The target is the YokE-like PH domain-containing protein from Actinomycetospora, and the binder is a nanobody. Structures and outcomes alike are computed: each effect is a structure prediction model's judgement of the interface, and none has been confirmed by experiment. Residues are numbered sequentially along each chain as shown, not by an antibody scheme.

Target sequence: MPSMAHPIRHGSTTPDHPRRPHPLSARLPRFDETVQYDVIRDSLMPEEQIDGVYASDSAIALCGITNRRVILLDTAFPGGRAALITAPYSRITTVAYVSTEDDPIFSRTVAIQIGRTFYEVTCRGEQQAAEIHDLITWHLID

Starting nanobody: DVQLQASGGGSVQAGGSLRLSCVASQNGIESMPMGWYRQVPGSQRERVALIFGDTITYAGSVEGRFTISRDNAKNSIYLQMNNLKPEDSAVYYCRAVKGSDYWGQGTQVTVSS

### Round 1: V97I

Consider V97I, which is predicted to worsen binding; the starting design remains the incumbent. Val97 sits in the binder's CDR3 loop, where it packs against Asp134, Thr137 and Trp138 on a helix of the target. Ile97 is just as nonpolar but slightly larger, and the model no longer settles on a reliable placement for the complex. The likely reason is size: the space beside Trp138 may have little room for additional bulk.

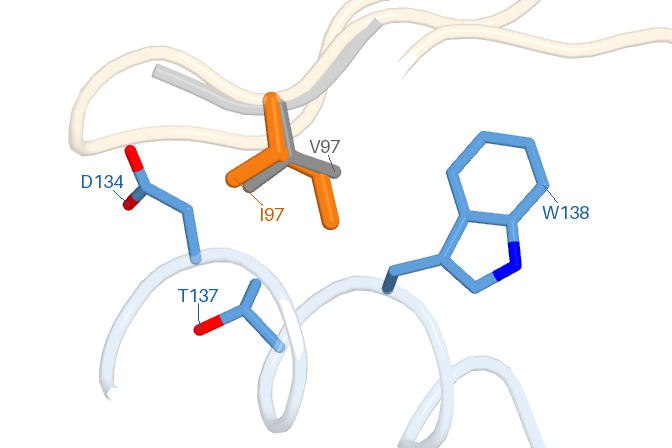
V97I in CDR3, with the old side chain in gray, the new one in orange and target residues Asp134, Thr137 and Trp138 in blue, the variant laid onto the earlier design's pose. These views use one predicted model apiece and draw its polar contacts as dashes; the text follows the consensus of the predictions, so the two can differ.

### Round 2: L50V/K98R

If L50V and K98R were made together, binding of this binder to the target would probably be compromised, so the incumbent stays. Leu50, in CDR2, packs on the target's Trp138; Lys98, in CDR3, only grazes Asp134. Val50 is a smaller nonpolar residue and Arg98 keeps the positive charge, but neither can be placed dependably in the new model. Reduced coverage of Trp138 is a plausible cause, though the paired change leaves the two effects unseparated.

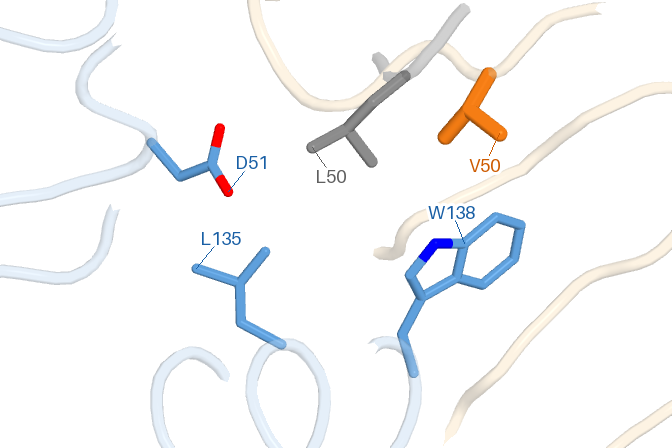
L50V in CDR2, shown with target residues Asp51, Leu135 and Trp138.

### Round 3: G99R

Binding of this binder to the target, given G99R, is predicted to rise, and the mutation is carried forward. Gly99 in CDR3 has no side chain to offer, but its backbone hydrogen-bonds to the target's Asp134. Arg99 keeps that backbone bond and adds a side chain that packs on Ile105, in a target loop. Elsewhere, the binder's Asp54 loses its contact with Ala26. The gain probably reflects the new surface covered by a long side chain where there was none.

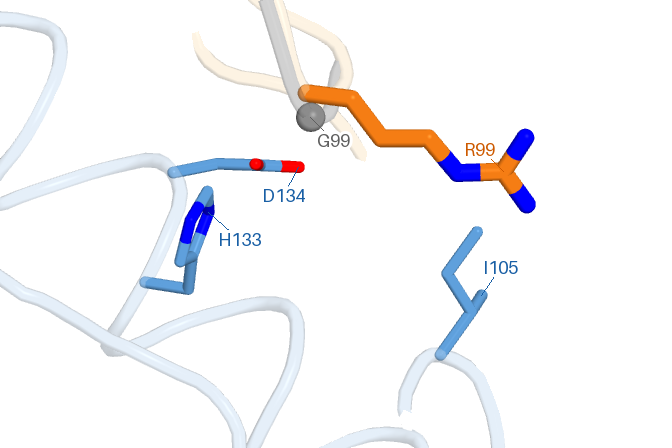
G99R in CDR3, shown with target residues Ile105, His133 and Asp134.

### Round 4: T57V/R99L

Here is the call for T57V/R99L: predicted binding is far down, and the incumbent with Arg99 is kept. Thr57, in CDR2, packs on the target's Gln49, while Arg99 lies against Ile105 and makes its backbone bond to Asp134. With Val57 and Leu99 in place, neither set of contacts can be trusted in the model. Losing a positive charge close to acidic Asp134 may contribute, but this round cannot divide the blame between the two positions.

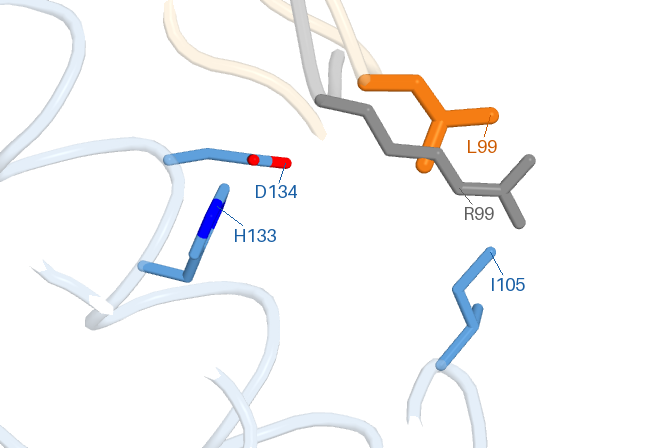
R99L in CDR3, laid onto the earlier design's pose, with target residues Ile105, His133 and Asp134.

### Round 5: R95K

The R95K variant is set against the incumbent, and its binding to the target is predicted to be far inferior; Arg95 stays. This CDR3 residue packs on the target's Trp138, and its side chain hydrogen-bonds to that residue's backbone. Lys95 preserves the positive charge, yet the model cannot settle where the altered loop belongs. Charge alone therefore seems insufficient here, at least with the rest of the binder as it stands.

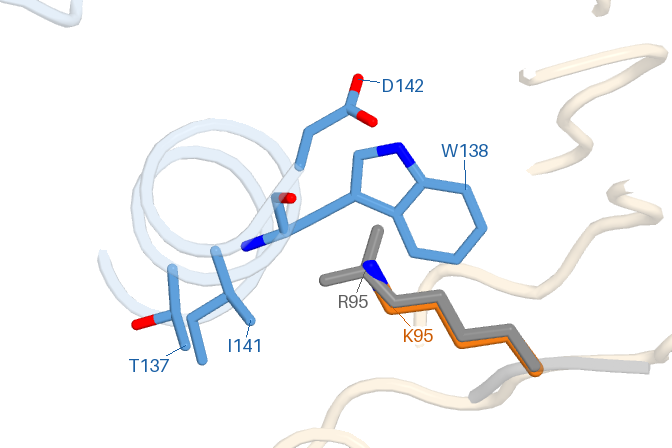
R95K in CDR3, laid onto the earlier design's pose, with target residues Thr137, Trp138, Ile141 and Asp142.

### Round 6: S31N

Consider S31N, which is predicted to leave binding about where it was; the incumbent is unchanged. Ser31, in CDR1, lies at the margin of the interface and makes only slight contact with the target's Gln127. Asn31 is a little larger and still polar. It keeps that light touch and adds another, equally faint, to Arg30. Exchanging one small polar residue for another probably matters little where contact is so sparse.

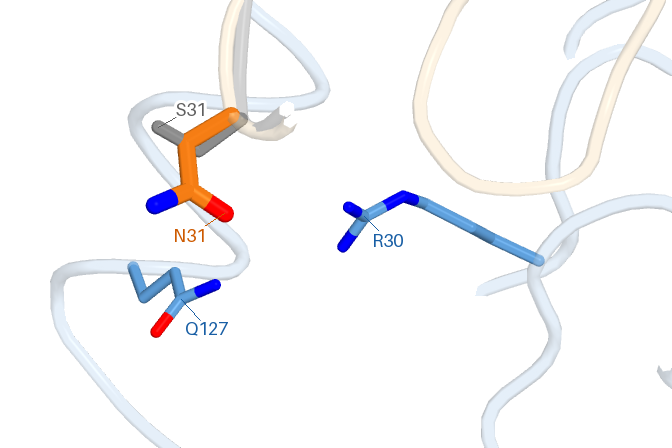
S31N in CDR1, the old binder laid onto the new pose, with target residues Arg30 and Gln127.

### Round 7: S31G

If S31G were made, binding of this binder to the target would probably be compromised, and Ser31 is retained. The starting point is the same faint contact with the target's Gln127. Gly31 removes the polar side chain altogether, and the resulting complex has no dependable placement. Glycine also makes a loop more flexible, which may be part of the cost, since the contact lost is too small to explain much by itself.

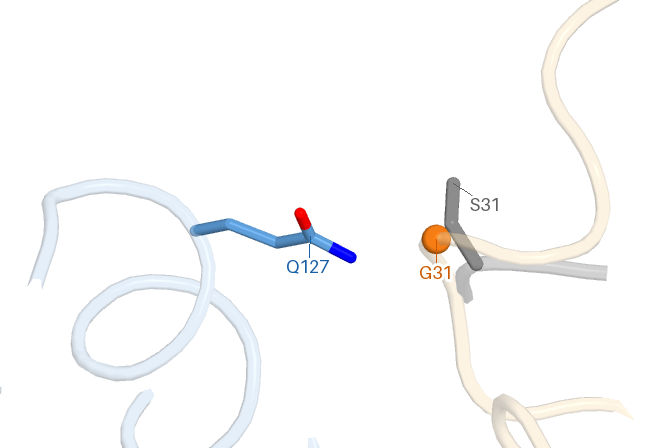
S31G in CDR1, shown with target residue Gln127.

### Round 8: T57S

Binding of this binder to the target, given T57S, is predicted to stay about level, so the incumbent stands. Thr57 in CDR2 packs on Gln49, a loop residue of the target. Ser57 keeps the hydroxyl group but lacks threonine's methyl, and its contact with Gln49 thins to a light touch as the whole pose shifts somewhat. The small loss of packing seems to be tolerated, perhaps because the polar character of the position is preserved.

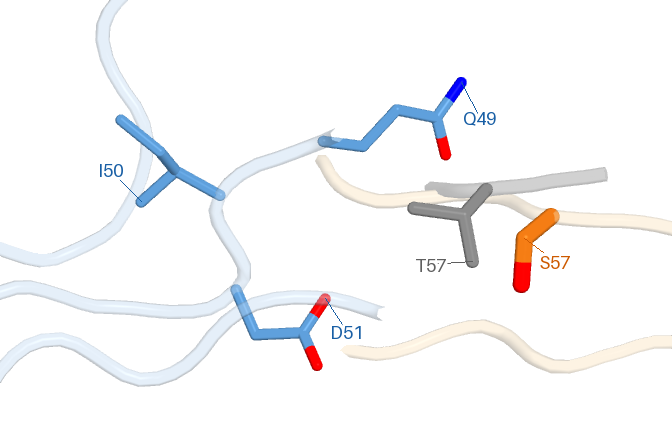
T57S in CDR2, shown with target residues Gln49, Ile50 and Asp51.

### Round 9: P33F

Here is the call for P33F: predicted binding is far down, and Pro33 remains. This CDR1 residue packs on three residues of the target helix, Asp134, Leu135 and Trp138. Phe33 might appear to suit such a surface, being nonpolar and aromatic, but the model finds no trustworthy arrangement for it. Phenylalanine is much bulkier than proline, and a compact residue is probably what fits at this point.

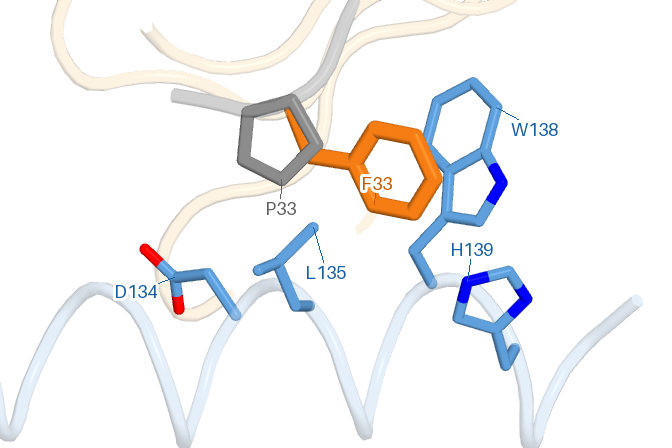
P33F in CDR1, laid onto the earlier design's pose, with target residues Asp134, Leu135, Trp138 and His139.

### Round 10: R95L/V97A

The R95L/V97A variant is set against the incumbent, and its binding to the target is predicted to be far inferior; both original residues stay. Arg95 packs on Trp138 and hydrogen-bonds to its backbone, while Val97 packs on Asp134, Thr137 and Trp138. Leu95 cannot make a side-chain hydrogen bond, and Ala97 offers less nonpolar surface. Either loss could hurt, and the model, which gives no reliable pose, does not show which weighs more.

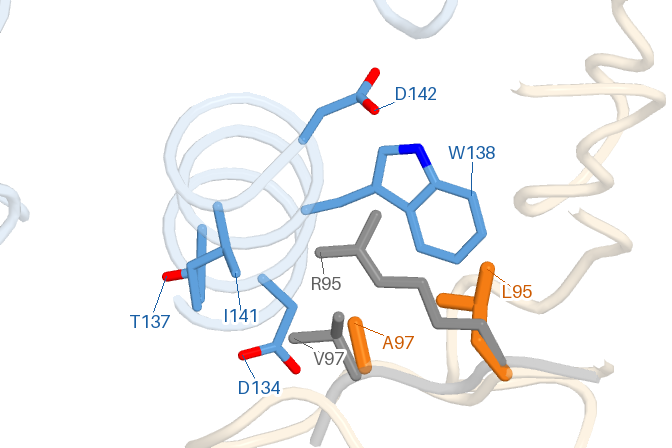
R95L and V97A in CDR3, laid onto the earlier design's pose, with target residues Asp134, Thr137, Trp138, Ile141 and Asp142.

### Round 11: L50F

Consider L50F, which is predicted to improve binding by a large margin; it joins G99R in the new incumbent. Leu50 in CDR2 packs on the target's Trp138. Phe50 keeps that contact and also reaches Asp51. The pose shifts, and neighboring CDR2 residues gain contacts: Phe52 packs on Asp51, and the Thr55 side chain hydrogen-bonds to the backbone of Ile50. A broad aromatic side chain probably suits Trp138 better than leucine does.

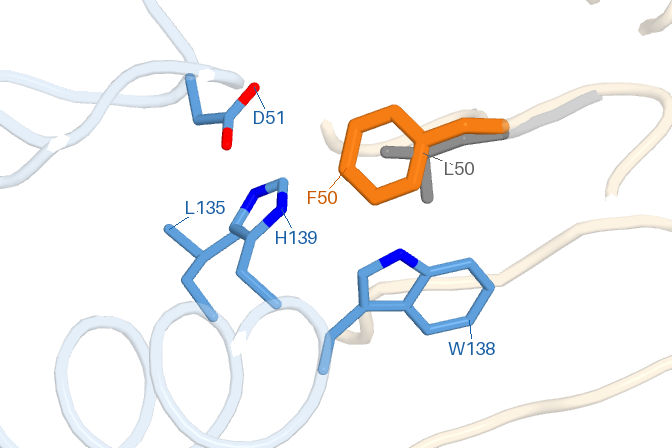
L50F in CDR2, the old binder laid onto the new pose, with target residues Asp51, Leu135, Trp138 and His139.

### Round 12: S31W

If S31W were made, binding of this binder to the target would probably be almost untouched, and the incumbent keeps its serine. In the current pose, Ser31 of CDR1 packs on Glu131 and hydrogen-bonds to it. Trp31 gives up that polar contact and lies against the target's Arg30 instead. The loss and the gain may roughly cancel, so a large aromatic residue brings no visible advantage at this edge of the interface.

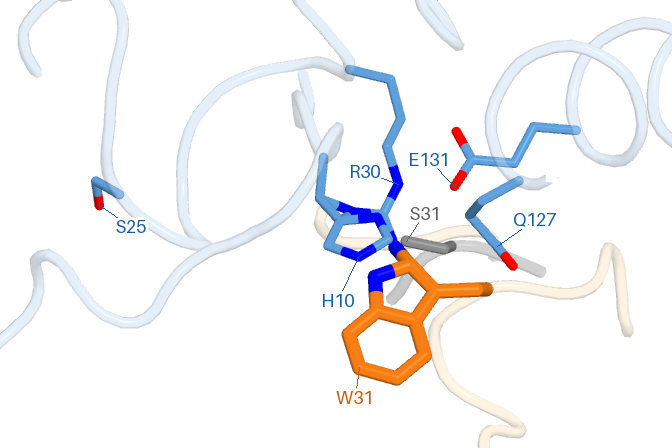
S31W in CDR1, shown with target residues His10, Ser25, Arg30, Gln127 and Glu131.

### Round 13: R95K/D101P

Binding of this binder to the target, given R95K/D101P, is predicted to rise, and both mutations are carried forward. Before the change, Arg95 packs on Trp138 and Asp101 barely meets Ile141. Lys95 still packs on Trp138, and its side chain now hydrogen-bonds to the backbones of Trp138 and Ile141. Pro101 packs on Ile141, and the binder's Tyr37 and Trp103 gain contact with Asp142. Replacing a charged residue with a nonpolar one beside Ile141 is a plausible benefit. R95K failed alone in Round 5, but that was before Phe50 was present, so the credit cannot be assigned to one mutation.

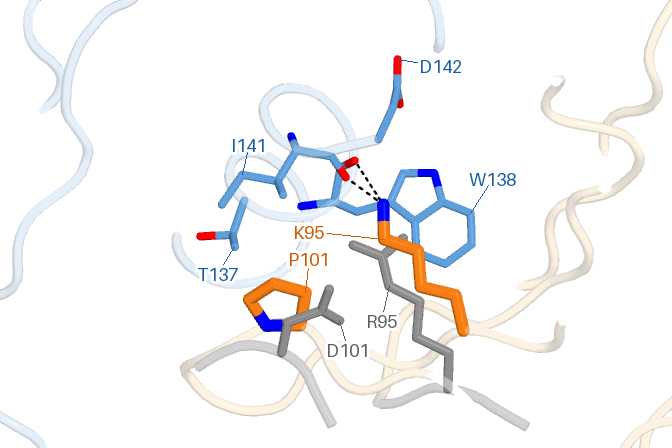
R95K and D101P in CDR3, shown with target residues Thr137, Trp138, Ile141 and Asp142.

### Round 14: F52V/V97K

Here is the call for F52V/V97K: predicted binding is far down, and the incumbent stands. Phe52, in CDR2, packs on the target's Glu131 and Leu135; Val97, in CDR3, packs on Asp134, Thr137 and Trp138. Val52 is much smaller than phenylalanine, and Lys97 puts a charge where a nonpolar side chain had been. Both changes probably weaken nonpolar packing, but the complex is not modelled dependably and the two effects remain entangled.

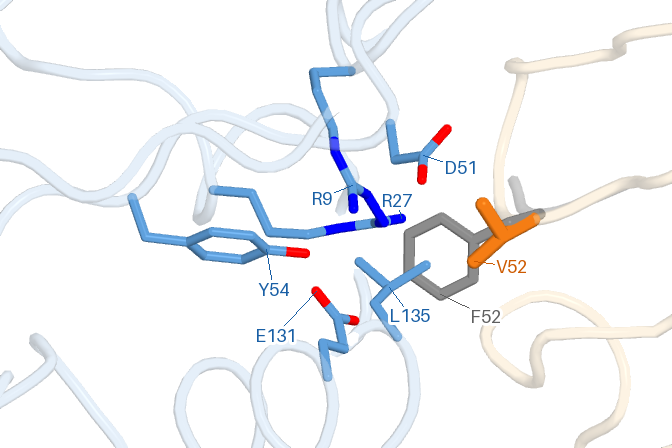
F52V in CDR2, laid onto the earlier design's pose, with target residues Arg9, Arg27, Asp51, Tyr54, Glu131 and Leu135.

### Round 15: F50L

The F50L variant is set against the incumbent, and its binding to the target is predicted to be far inferior; Phe50 stays. Phe50 packs on Asp51, Leu135 and Trp138. Leu50 retains only Trp138, and the hydrogen bond from Thr55 to the backbone of Ile50 disappears. This single change reverses Round 11 in a binder that now carries Lys95 and Pro101, and it points the same way: the larger aromatic surface appears to matter.

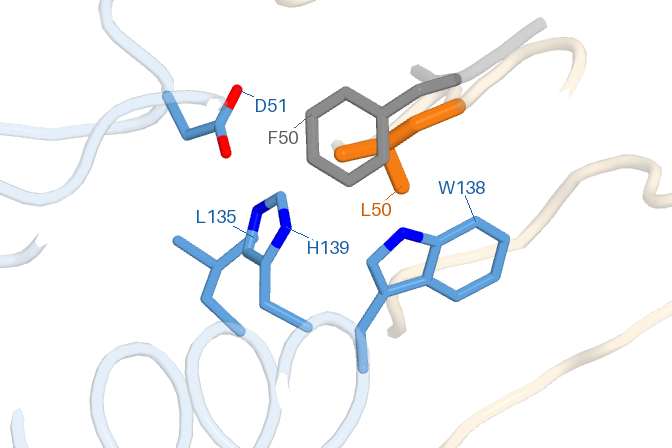
F50L in CDR2, shown with target residues Asp51, Leu135, Trp138 and His139.

### Round 16: A96N

Consider A96N, which is predicted to worsen binding severely; Ala96 is kept. This CDR3 residue makes no lasting contact with the target, although it lies between Lys95 and Val97, which both do. Asn96 is larger and polar, and the model loses its grip on the complex. The contacts do not explain so large a drop. A disturbance of the loop's own shape is possible, but nothing here demonstrates it.

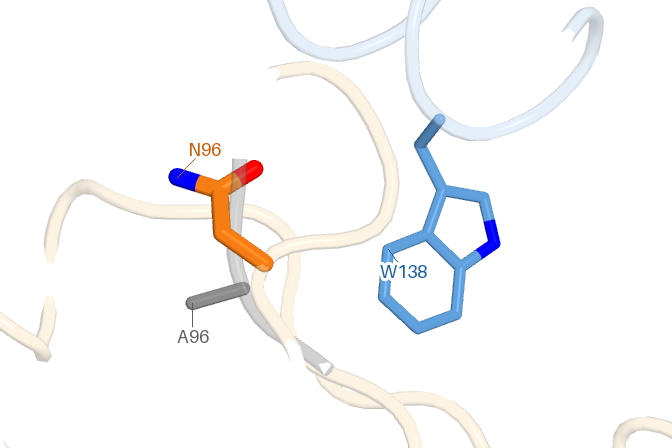
A96N in CDR3, laid onto the earlier design's pose, with target residue Trp138.

### Round 17: D54V/T57I

If D54V and T57I were made together, binding of this binder to the target would probably be compromised, and the incumbent is left as it is. Asp54 in CDR2 has no steady contact with the target, while Thr57 packs on Gln49. Val54 now meets Arg27 and Leu28, and Ile57 keeps Gln49 and adds Asn67. Contacts are gained, yet the prediction falls, so the contacts do not account for the result.

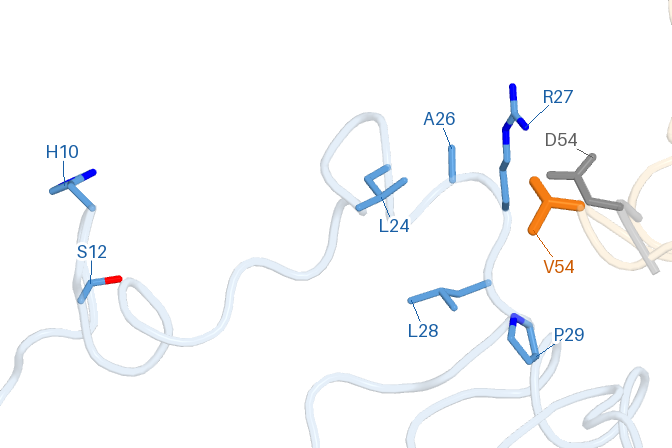
D54V in CDR2, shown with target residues His10, Ser12, Leu24, Ala26, Arg27, Leu28 and Pro29.

### Round 18: S31H/G35I

Binding of this binder to the target, given S31H/G35I, is predicted to drop sharply, and neither mutation is kept. Both residues belong to CDR1: Ser31 hydrogen-bonds to the target's Gln127, and Gly35 just brushes Trp138. No dependable pose emerges with His31 and Ile35. Ile35 adds considerable bulk near Trp138 where there was no side chain, a likely source of trouble, though the contribution of His31 remains unknown.

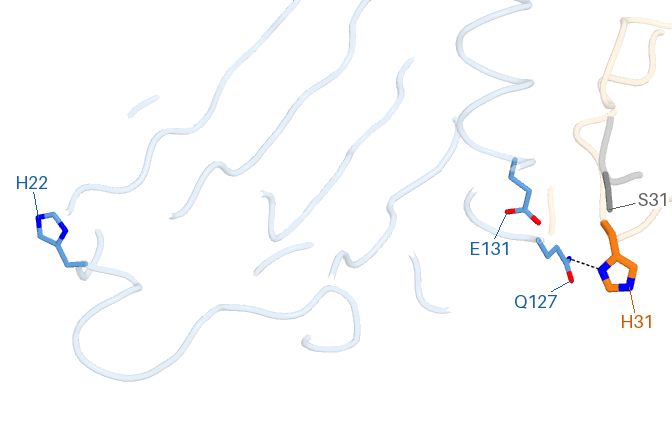
S31H in CDR1, shown with target residues His22, Gln127 and Glu131.

### The final design

The last incumbent is the best design overall. It carries L50F, R95K, G99R and D101P, and its predicted binding is far better than that of the starting nanobody.

Final nanobody: DVQLQASGGGSVQAGGSLRLSCVASQNGIESMPMGWYRQVPGSQRERVAFIFGDTITYAGSVEGRFTISRDNAKNSIYLQMNNLKPEDSAVYYCKAVKRSPYWGQGTQVTVSS

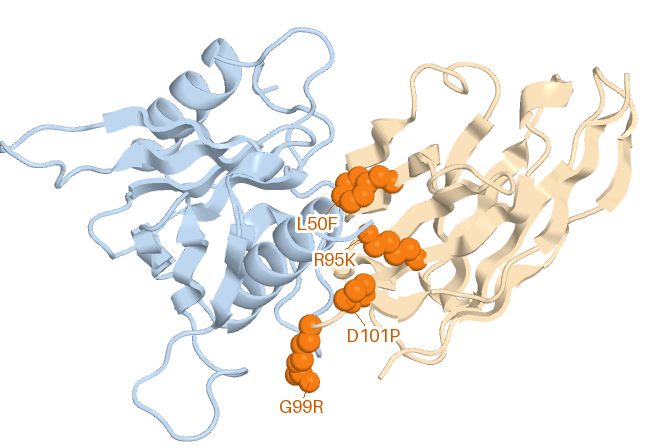
The whole final complex, with the target in pale blue, the binder in pale orange and the side chains that differ from the start as orange spheres.

### What this target wants from a binder

The predictions favor a binder built around the target's Trp138 and the helix that carries it. Position 50 has the clearest evidence: a large aromatic side chain is favored, and leucine falls well short in both directions of the test. Position 97 calls for a nonpolar residue of valine's size, since isoleucine alone does worse, and alanine and lysine fail in company with other changes. Position 33 favors compact proline over phenylalanine. Phe52 is best kept, though its replacement was tried only alongside another.

At position 99, arginine is favored over glycine; the case against leucine is clouded by a partner mutation. Lysine at 95 with proline at 101 is favored as a pair on the Phe50 background, and the nonpolar proline suits Ile141. Lysine at 95 without those partners is best avoided.

The edges are more forgiving, within limits. Position 31 accepts serine, asparagine or tryptophan, but not glycine. Position 57 accepts threonine or serine, while its nonpolar replacements appear only in losing pairs. Ala96 is best left alone despite touching nothing, and added bulk at Gly35 is suspect. More contacts do not by themselves promise a better prediction.